# Reading mutations in a nanobody designed against PqqD

The target is PqqD, a peptide chaperone of pyrroloquinoline quinone biosynthesis, from *Deinococcus*: MSLHLYRGARLRYDRTREQHVLLRAEEVTELNATAFEILSLCDGRSDAAVVAELLTRYPQADPAELAADVAEFLAEAQASQWIQRTEGTP

The starting binder is a 124-residue nanobody: QVQLQESGGGLVQAGGSLRLSCAASGRTFSDYAMGWFRQAPGKEREFVATVSRSGGYTVYADFVKGRFTLSRDNAKNMVYLQMNSLKPEDTAVYYCGARLGSIFLADWPGKWYWGQGTQVTVSS

Predicted starting complex, target first:
Amino acid sequence: MSLHLYRGARLRYDRTREQHVLLRAEEVTELNATAFEILSLCDGRSDAAVVAELLTRYPQADPAELAADVAEFLAEAQASQWIQRTEGTP
Amino acid sequence: QVQLQESGGGLVQAGGSLRLSCAASGRTFSDYAMGWFRQAPGKEREFVATVSRSGGYTVYADFVKGRFTLSRDNAKNMVYLQMNSLKPEDTAVYYCGARLGSIFLADWPGKWYWGQGTQVTVSS
Repeated sequence: MSLHLYRGARLRYDRTREQHVLLRAEEVTELNATAFEILSLCDGRSDAAVVAELLTRYPQADPAELAADVAEFLAEAQASQWIQRTEGTP
Repeated sequence: QVQLQESGGGLVQAGGSLRLSCAASGRTFSDYAMGWFRQAPGKEREFVATVSRSGGYTVYADFVKGRFTLSRDNAKNMVYLQMNSLKPEDTAVYYCGARLGSIFLADWPGKWYWGQGTQVTVSS
């Protein structure tokens, strides 16, 4: 399974707001650092690849704990239609 | 019943330091990510920092820039925010928060339980 931003969604830096935003379905959602960090990694890579990259950024983290935290974020982001998954297979 | 009680706020001169504390009552403290948000008058509540359930890693807002250190003591059900090099723009009510699960959900503040807040005032 590959992670992507939801169809038609884009990450942008809004210079007027001085803030990263998610643009989706004519909605603008302001993002803080944690949302932007993970969403920027949803570029076709797998869930495991997102976790691996974040482990390099948080080297003191327990890998199982970080993986669970990332999984929860991705589930909420998917439910909010910020991201989608494309299948390799069921 | 989970309750959060902040302490350690007050008035401090720019460049000074404060240490905020948050006492959590109840069981399962170690199942919660813990964090701090702040709200200045007339502004929206903004994320400051969160620490993972084990205390193994922390996420900070960009404006912190290494000035604040968040830690937790799961044996004592305590969370601490050490605030150094304080600036007048740090003036706000600081809220301790608890959330089951991921520290990466700081952007969903409606999923957090909050304390009543502690005032931090930084004079120039």

The site is an acidic helical face (Glu65, Asp69, Glu72, Glu76) beside a hydrophobic patch (Ile38, Leu66, Val70, Phe73), with the loop residues Asn32 and Trp82 nearby. At the start, the binder's CDR2 hydrogen-bonds to Glu65 and Asp69, while CDR3 sets Phe104 against the patch.

All structures and binding effects here are computed, not measured. Numbering is sequential along each chain, with no antibody scheme. Each mutant is made from, and compared with, the template: the best binder so far.

## L105Y/D107F

Is L105Y/D107F predicted to weaken or strengthen binding? It strengthens it, and the mutant becomes the template.

In CDR3, Leu105 lies against target Glu72, Phe73 and Glu76, whereas Tyr105 rests on Asn32 and hydrogen-bonds to it through the backbone. Position 107 trades Asn32 for Thr29 and Trp82, and binder Ala106 gains contacts with Phe73 and Glu76. Replacing a negative charge with a ring plausibly suits an acidic target with a tryptophan nearby, but the two mutations share the credit.

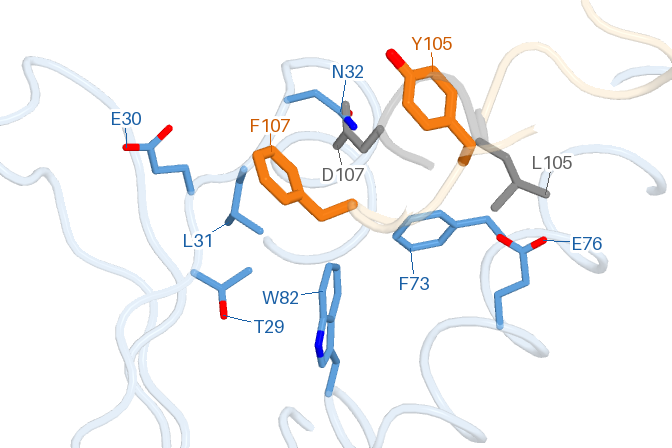
L105Y/D107F near target Thr29, Asn32, Phe73 and Trp82, with old side chains gray, new ones orange and target residues blue. In every panel, a dashed line is a polar contact in that particular model; some don't hold up in repeat predictions, and the text doesn't count them.

## F107M

Does F107M make this a weaker binder in the model? Yes, weaker.

Phe107 lies against target Thr29 and Trp82; with methionine, the model cannot place the binder reliably. A flexible chain may fill this spot less well than a flat ring, though no contacts are available to confirm it.

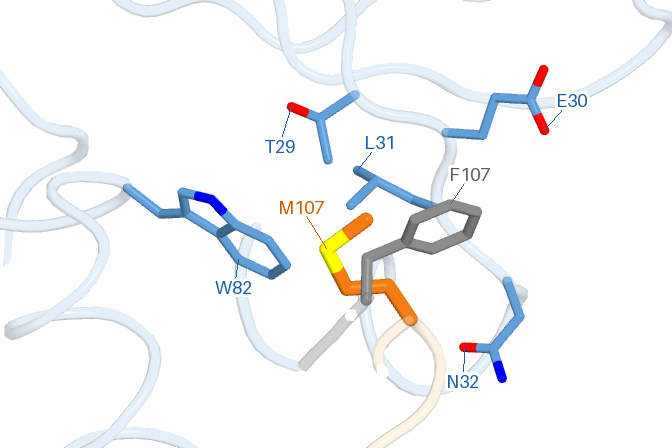
F107M beside target Thr29, Glu30 and Trp82.

## G56R/Y105W

With G56R/Y105W, is predicted binding tightened or loosened? Greatly loosened, by the look of it.

Gly56 in CDR2 only grazes target Gln60 and Ala61, while Tyr105 holds Asn32. The mutant has no dependable pose. Both replacements add bulk, so crowding at either position is possible.

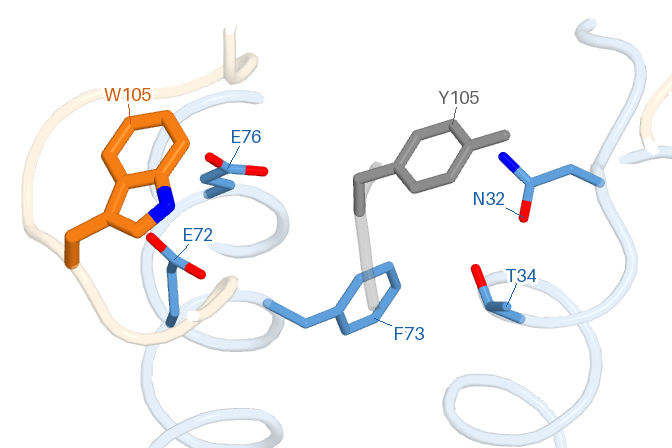
Y105W laid onto the template's pose, near target Asn32, Thr34 and Phe73.

## G56P/Y105H

Would dropping G56P/Y105H from the panel mean missing a better binder? No, predicted binding declines sharply.

No convincing complex emerges. Proline restricts the backbone and removes its amide hydrogen where glycine allows freedom, and histidine offers target Asn32 a smaller ring than tyrosine does. Either could be responsible.

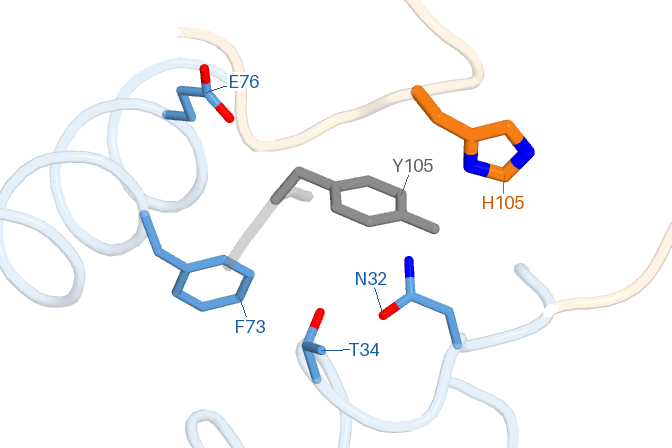
Y105H laid onto the template's pose, near target Asn32, Thr34 and Phe73.

## R53H/Y105S/W108Y

Is R53H/Y105S/W108Y expected to be a stronger binder? No, a far weaker one.

Binder Arg53 forms salt bridges with target Glu65 and Asp69, which the shorter, mostly neutral histidine is unlikely to match. Serine removes the ring resting on Asn32, while Trp108 has little to lose, merely brushing Ser80. The mutant's pose is uncertain, so these explanations are inferences.

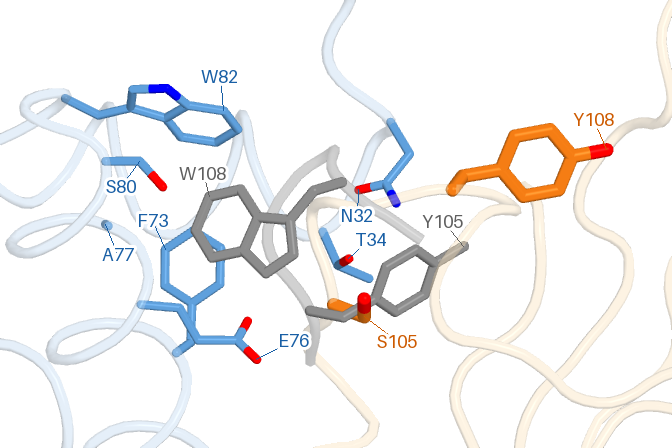
Y105S and W108Y near target Asn32, Phe73, Ser80 and Trp82.

## S54R/T58A/F107N

What verdict would you give S54R/T58A/F107N? Favourable; predicted binding goes up, and this becomes the template.

Arg54 keeps serine's backbone hydrogen bond to target Glu65 and swaps the side-chain bond for packing. Binder position 58 loses its faint touch on target Tyr58, and Asn107 only skims Glu30 where phenylalanine met Thr29 and Trp82.

The pose also shifts. Binder Ser52 bonds to Glu65, Arg53 gains a salt bridge to Glu72, and Gly56 pairs with the backbone of Asp62, although binder Arg99 loses its bridge to Glu76. The gain may come from this reseating, and no single mutation can claim it.

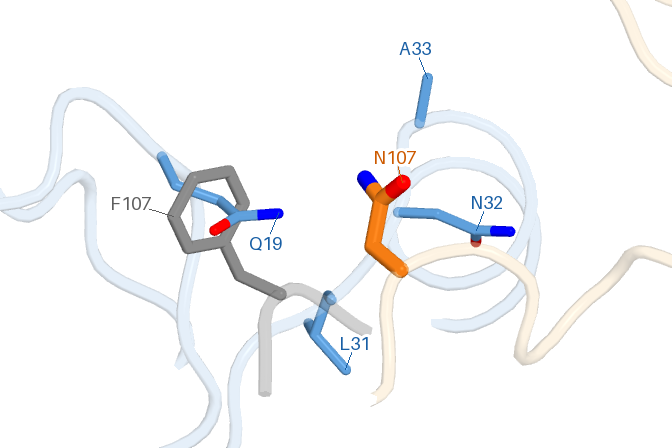
F107N near target Gln19, Leu31 and Asn32, with the old binder laid onto the new pose.

## R53G/V59A

Is R53G/V59A predicted to weaken or strengthen binding? It weakens it greatly.

Glycine deletes the side chain that bridges target Asp69 and Glu72, and alanine trims the valine resting on Thr34. The model finds no trustworthy pose. Lost charge pairing is a likely cause, but V59A may contribute.

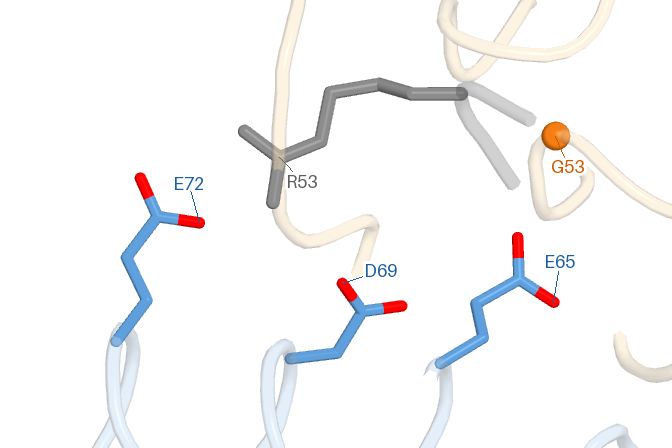
R53G facing target Glu65, Asp69 and Glu72.

## I103L/Y105K/N107T

Does I103L/Y105K/N107T make this a weaker binder in the model? Yes, weaker.

The backbone bond from binder position 103 moves from target Asn32 to Thr34. Lys105 forms a salt bridge with Glu76, where tyrosine makes only light contacts in this template, and position 107 trades a faint touch on Glu30 for one on Trp82. The contacts do not clearly explain the decline, but a new salt bridge evidently guarantees nothing.

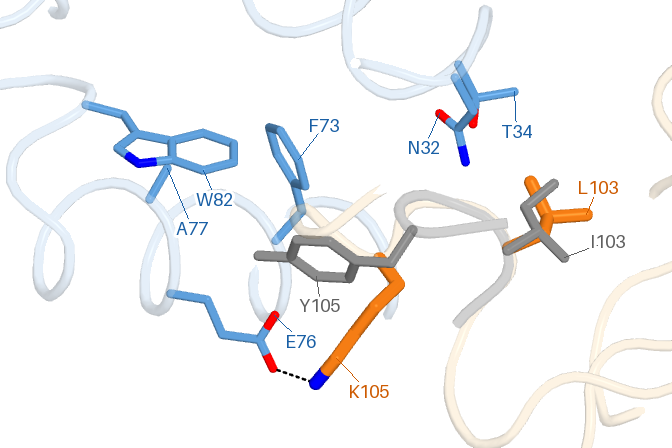
Y105K and I103L near target Asn32, Thr34 and Glu76.

## R54L/Y57T

With R54L/Y57T, is predicted binding tightened or loosened? Much loosened, it appears.

Binder Tyr57 spans target Ala61, Glu65, Leu66 and Asp69 and hydrogen-bonds to the last, a reach threonine probably cannot match. Leucine also removes a positive charge beside Glu65. Without a reliable pose, the two effects cannot be separated.

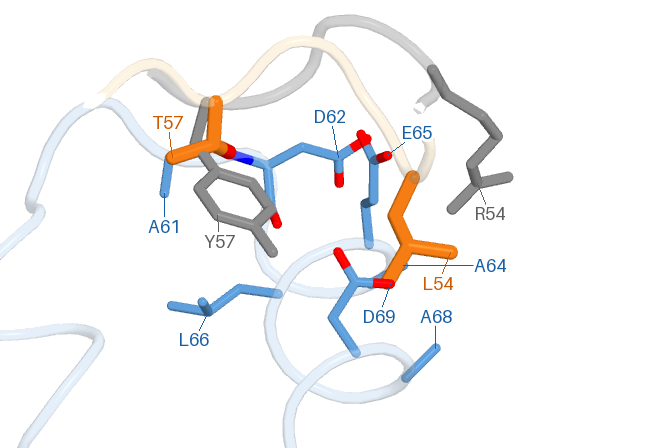
Y57T and R54L laid onto the template's pose, near target Ala61, Glu65, Leu66 and Asp69.

## R53Y/I103E

Would leaving out R53Y/I103E mean missing a better binder? No, predicted binding declines.

The binder adopts a different pose, in which neither new residue keeps a steady contact. Arg53's links to target Glu65, Asp69 and Glu72 are gone, as is Ile103's backbone bond to Asn32. Removing a positive charge and adding a negative one probably suits this acidic face poorly.

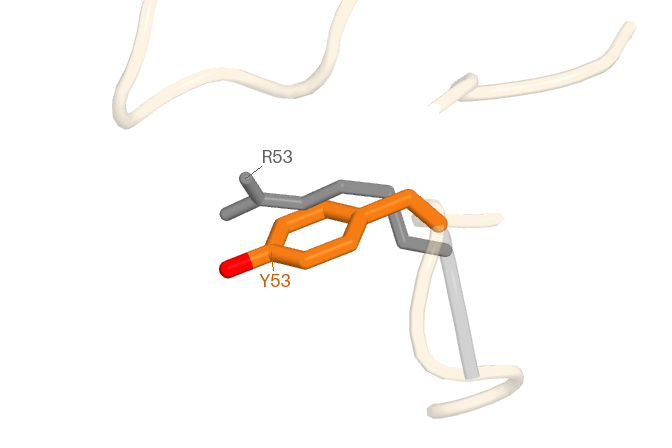
R53Y with the old binder laid onto the new pose, where no target residue is close enough to be drawn.

## W108E

Is W108E expected to be a stronger binder? Yes, stronger, and it becomes the template.

Binder Trp108 leans on target Trp82, whereas Glu108 makes no lasting contact. Meanwhile Tyr105 gains packing and a backbone-to-backbone bond with Asn32. This lone mutation seems to act indirectly, perhaps because removing the bulky ring lets CDR3 settle against the target's loop.

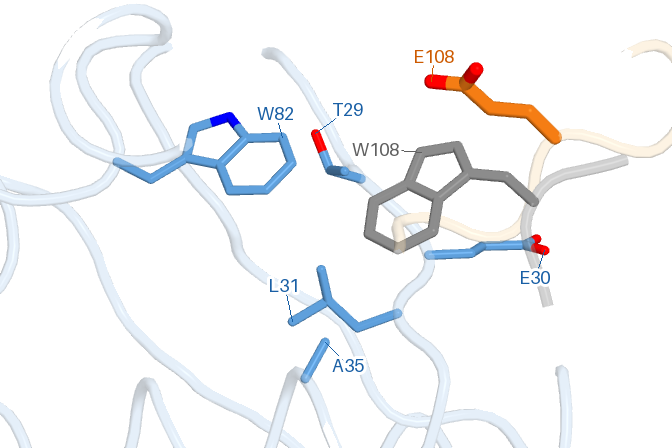
W108E near target Thr29, Glu30 and Trp82.

## R54S/Y105L

What verdict would you give R54S/Y105L? Strongly unfavourable; predicted binding goes far down.

Both positions return to their starting residues. Ser54 regains its side-chain bond to target Glu65, and Leu105 leaves Asn32 for Phe73 and Glu76. Elsewhere, binder Gly56 loses its bonds to Asp62 and Glu65, and Tyr57 stops packing on Asp69. Several early contacts return, but they apparently cannot make up for those lost by both loops.

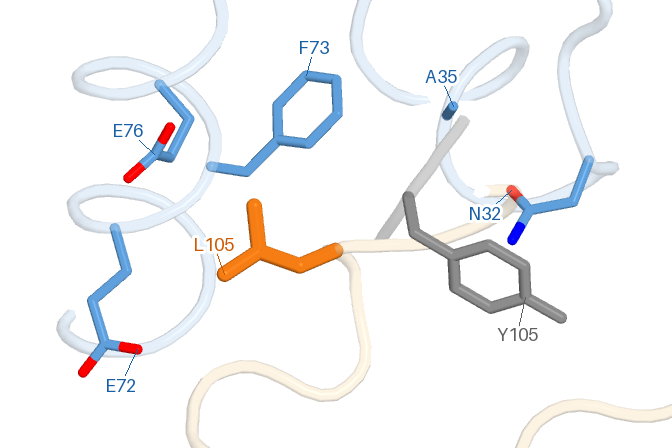
Y105L near target Asn32, Phe73 and Glu76.

## Y57K/Y105N/N107E

Is Y57K/Y105N/N107E predicted to weaken or strengthen binding? It weakens it severely.

Three well-engaged binder residues change together: Tyr57 on the acidic helix, Tyr105 on target Asn32, and Asn107, which by now bonds to Gln19 and the backbone of Glu30. No credible pose results. Lysine's charge might suit the helix, but losing two rings and placing a carboxylate beside Glu30 could outweigh that.

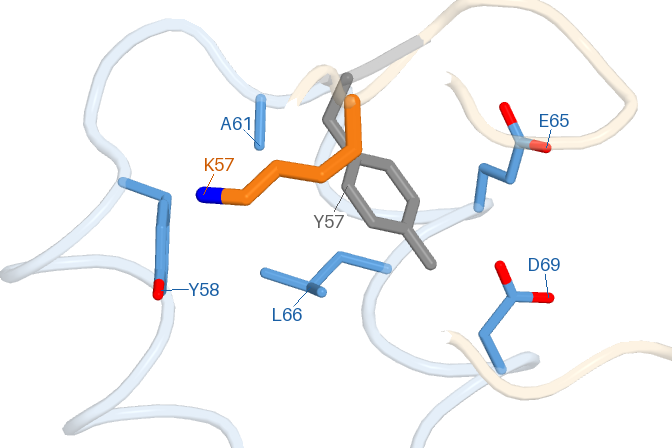
Y57K laid onto the template's pose, near target Ala61, Glu65, Leu66 and Asp69.

## S52T/R54K

Does S52T/R54K make this a weaker binder in the model? Yes, much weaker.

Both conservative swaps keep their contacts with target Glu65, and Thr52 even adds packing. The losses lie elsewhere: binder Gly56's bond to Asp62, Tyr57's packing on Asp69 and Ile103's bond to Asn32. Threonine's extra methyl may nudge a closely fitted loop, though lysine cannot be cleared.

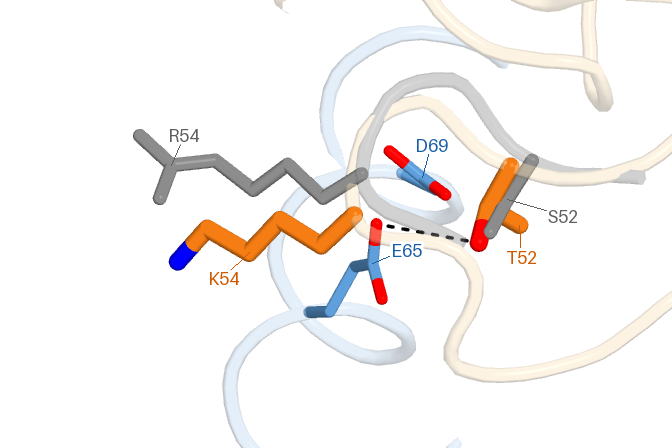
S52T and R54K beside target Glu65 and Asp69.

## G56N

With G56N, is predicted binding tightened or loosened? Considerably loosened, by the look of it.

Gly56 uses its backbone to bond with target Asp62 and Glu65. Asn56 touches Asp62 and bonds to Glu65 through its side chain, but both backbone bonds disappear, and binder Ile103 and Tyr105 each lose a bond to Asn32. Glycine probably permits a close approach that side chains obstruct, which also fits the arginine and proline mutants.

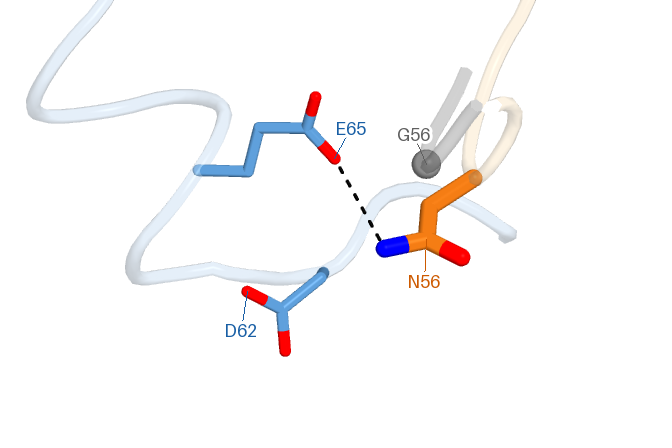
G56N beside target Asp62 and Glu65.

## R54A/N107Y

Would dropping R54A/N107Y from the panel mean missing a better binder? No, it is predicted to bind about the same, and the template stays.

Ala54 keeps the backbone bond to target Glu65 but gives up arginine's packing. Tyr107 keeps the backbone bond to Glu30 and exchanges the Gln19 bond for packing across Gln19, Glu30, Leu31 and Asn32. Either both mutations are tolerated or a gain offsets a loss.

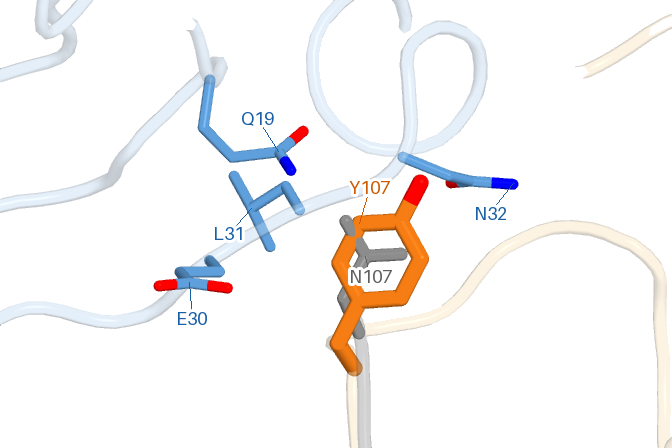
N107Y against target Gln19, Glu30, Leu31 and Asn32.

## S102H/F104M

Is S102H/F104M expected to be a stronger binder? Yes, stronger, and it becomes the template.

Binder Ser102 touches only target Asp69, while His102 extends over Asp69, Glu72, Phe73 and Glu76 and hydrogen-bonds to Glu76. Met104 keeps most of phenylalanine's contacts in the hydrophobic patch, exchanging Leu66 for Ala35. Binder Val59 and Ile103 lose contacts with Thr34. A polar ring plausibly suits the mixed acidic and aromatic surface, and methionine can mould to the patch, but their contributions are not separated.

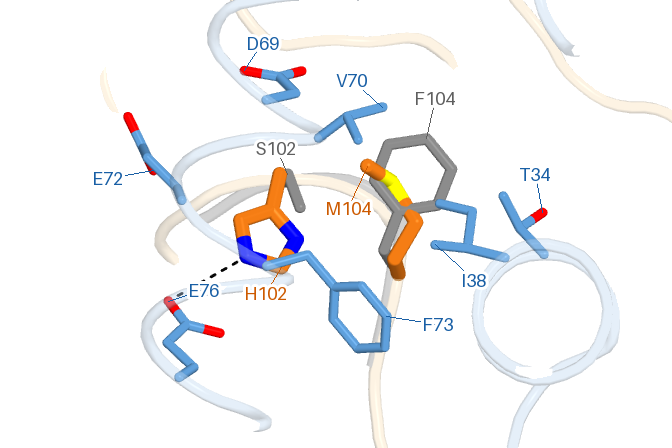
F104M and S102H against target Ile38, Asp69, Phe73 and Glu76.

## R54S/H102S/E108W

What verdict would you give R54S/H102S/E108W? Very unfavourable; predicted binding drops steeply.

Ser54 bonds to target Glu65, Ser102 retreats to Asp69, and Trp108 lies against Phe73, Glu76 and Trp82, bonding to Glu76. Yet binder Gly56 loses Asp62, Tyr57 stops packing on Asp69, and Ile103 loses Asn32. The same three contacts vanish with S52T/R54K, suggesting that overall seating matters more than a well-packed tryptophan.

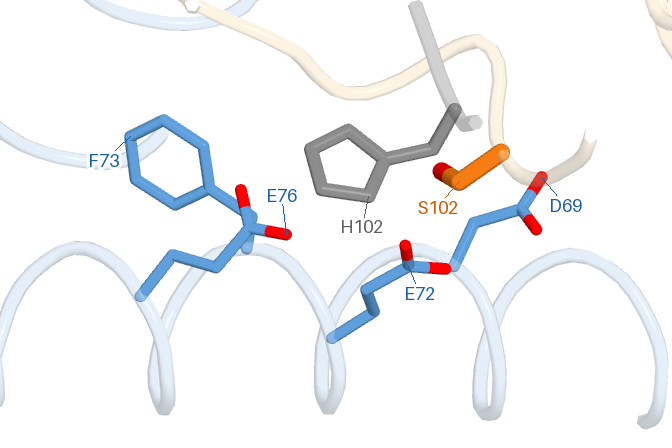
H102S near target Asp69, Glu72, Phe73 and Glu76.

## R53M/A106G

Is R53M/A106G predicted to weaken or strengthen binding? It weakens it greatly.

Methionine has much of arginine's length but no charge to pair with target Asp69 and Glu72. Glycine removes the methyl that Ala106 rests on Trp82 and may loosen CDR3. The model settles on no pose, and either mutation could be the cause.

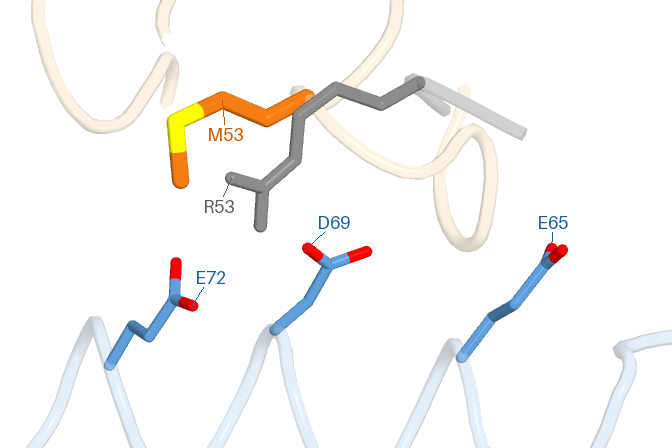
R53M facing target Glu65, Asp69 and Glu72.

## The resulting design

The best design is the template reached with S102H/F104M. It carries S54R/T58A/S102H/F104M/L105Y/D107N/W108E relative to the start and is predicted to bind far better, with a confidently modelled interface.

Its sequence is: QVQLQESGGGLVQAGGSLRLSCAASGRTFSDYAMGWFRQAPGKEREFVATVSRRGGYAVYADFVKGRFTLSRDNAKNMVYLQMNSLKPEDTAVYYCGARLGHIMYANEPGKWYWGQGTQVTVSS

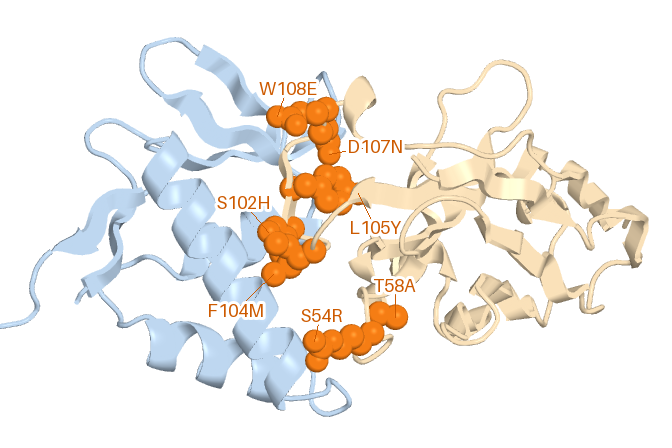
The final complex, with the target pale blue, the binder pale orange and the side chains that differ from the start as orange spheres.

## What this target wants from a binder

On the acidic helix, the predictions favour a close-fitting CDR2. Binder Ser52 and the backbones of positions 53, 54 and 56 bond to target Glu65. Arg53 supplies charge for Asp69 and Glu72, Gly56 pairs with the backbone of Asp62, and Tyr57 provides a broad ring and a bond to Asp69. Arginine is retained at 54, although alanine is tolerated alongside Tyr107.

In CDR3, they favour a polar ring at 102 reaching target Glu76, together with a hydrophobic side chain at 104 against Ile38, Val70 and Phe73. The backbones of 103, 105 and 107 fasten to Glu30 and Asn32, with tyrosine at 105, asparagine or possibly tyrosine at 107, and Ala106 on Trp82. Position 108 does better as a glutamate with no steady contact than as a tryptophan.

The predictions argue against adding a side chain at 56. Every mutant replacing Arg53, Tyr57 or Tyr105 also fares worse, though always alongside other mutations. Above all, avoid gaining a local contact at the expense of the backbone bonds that seat both loops.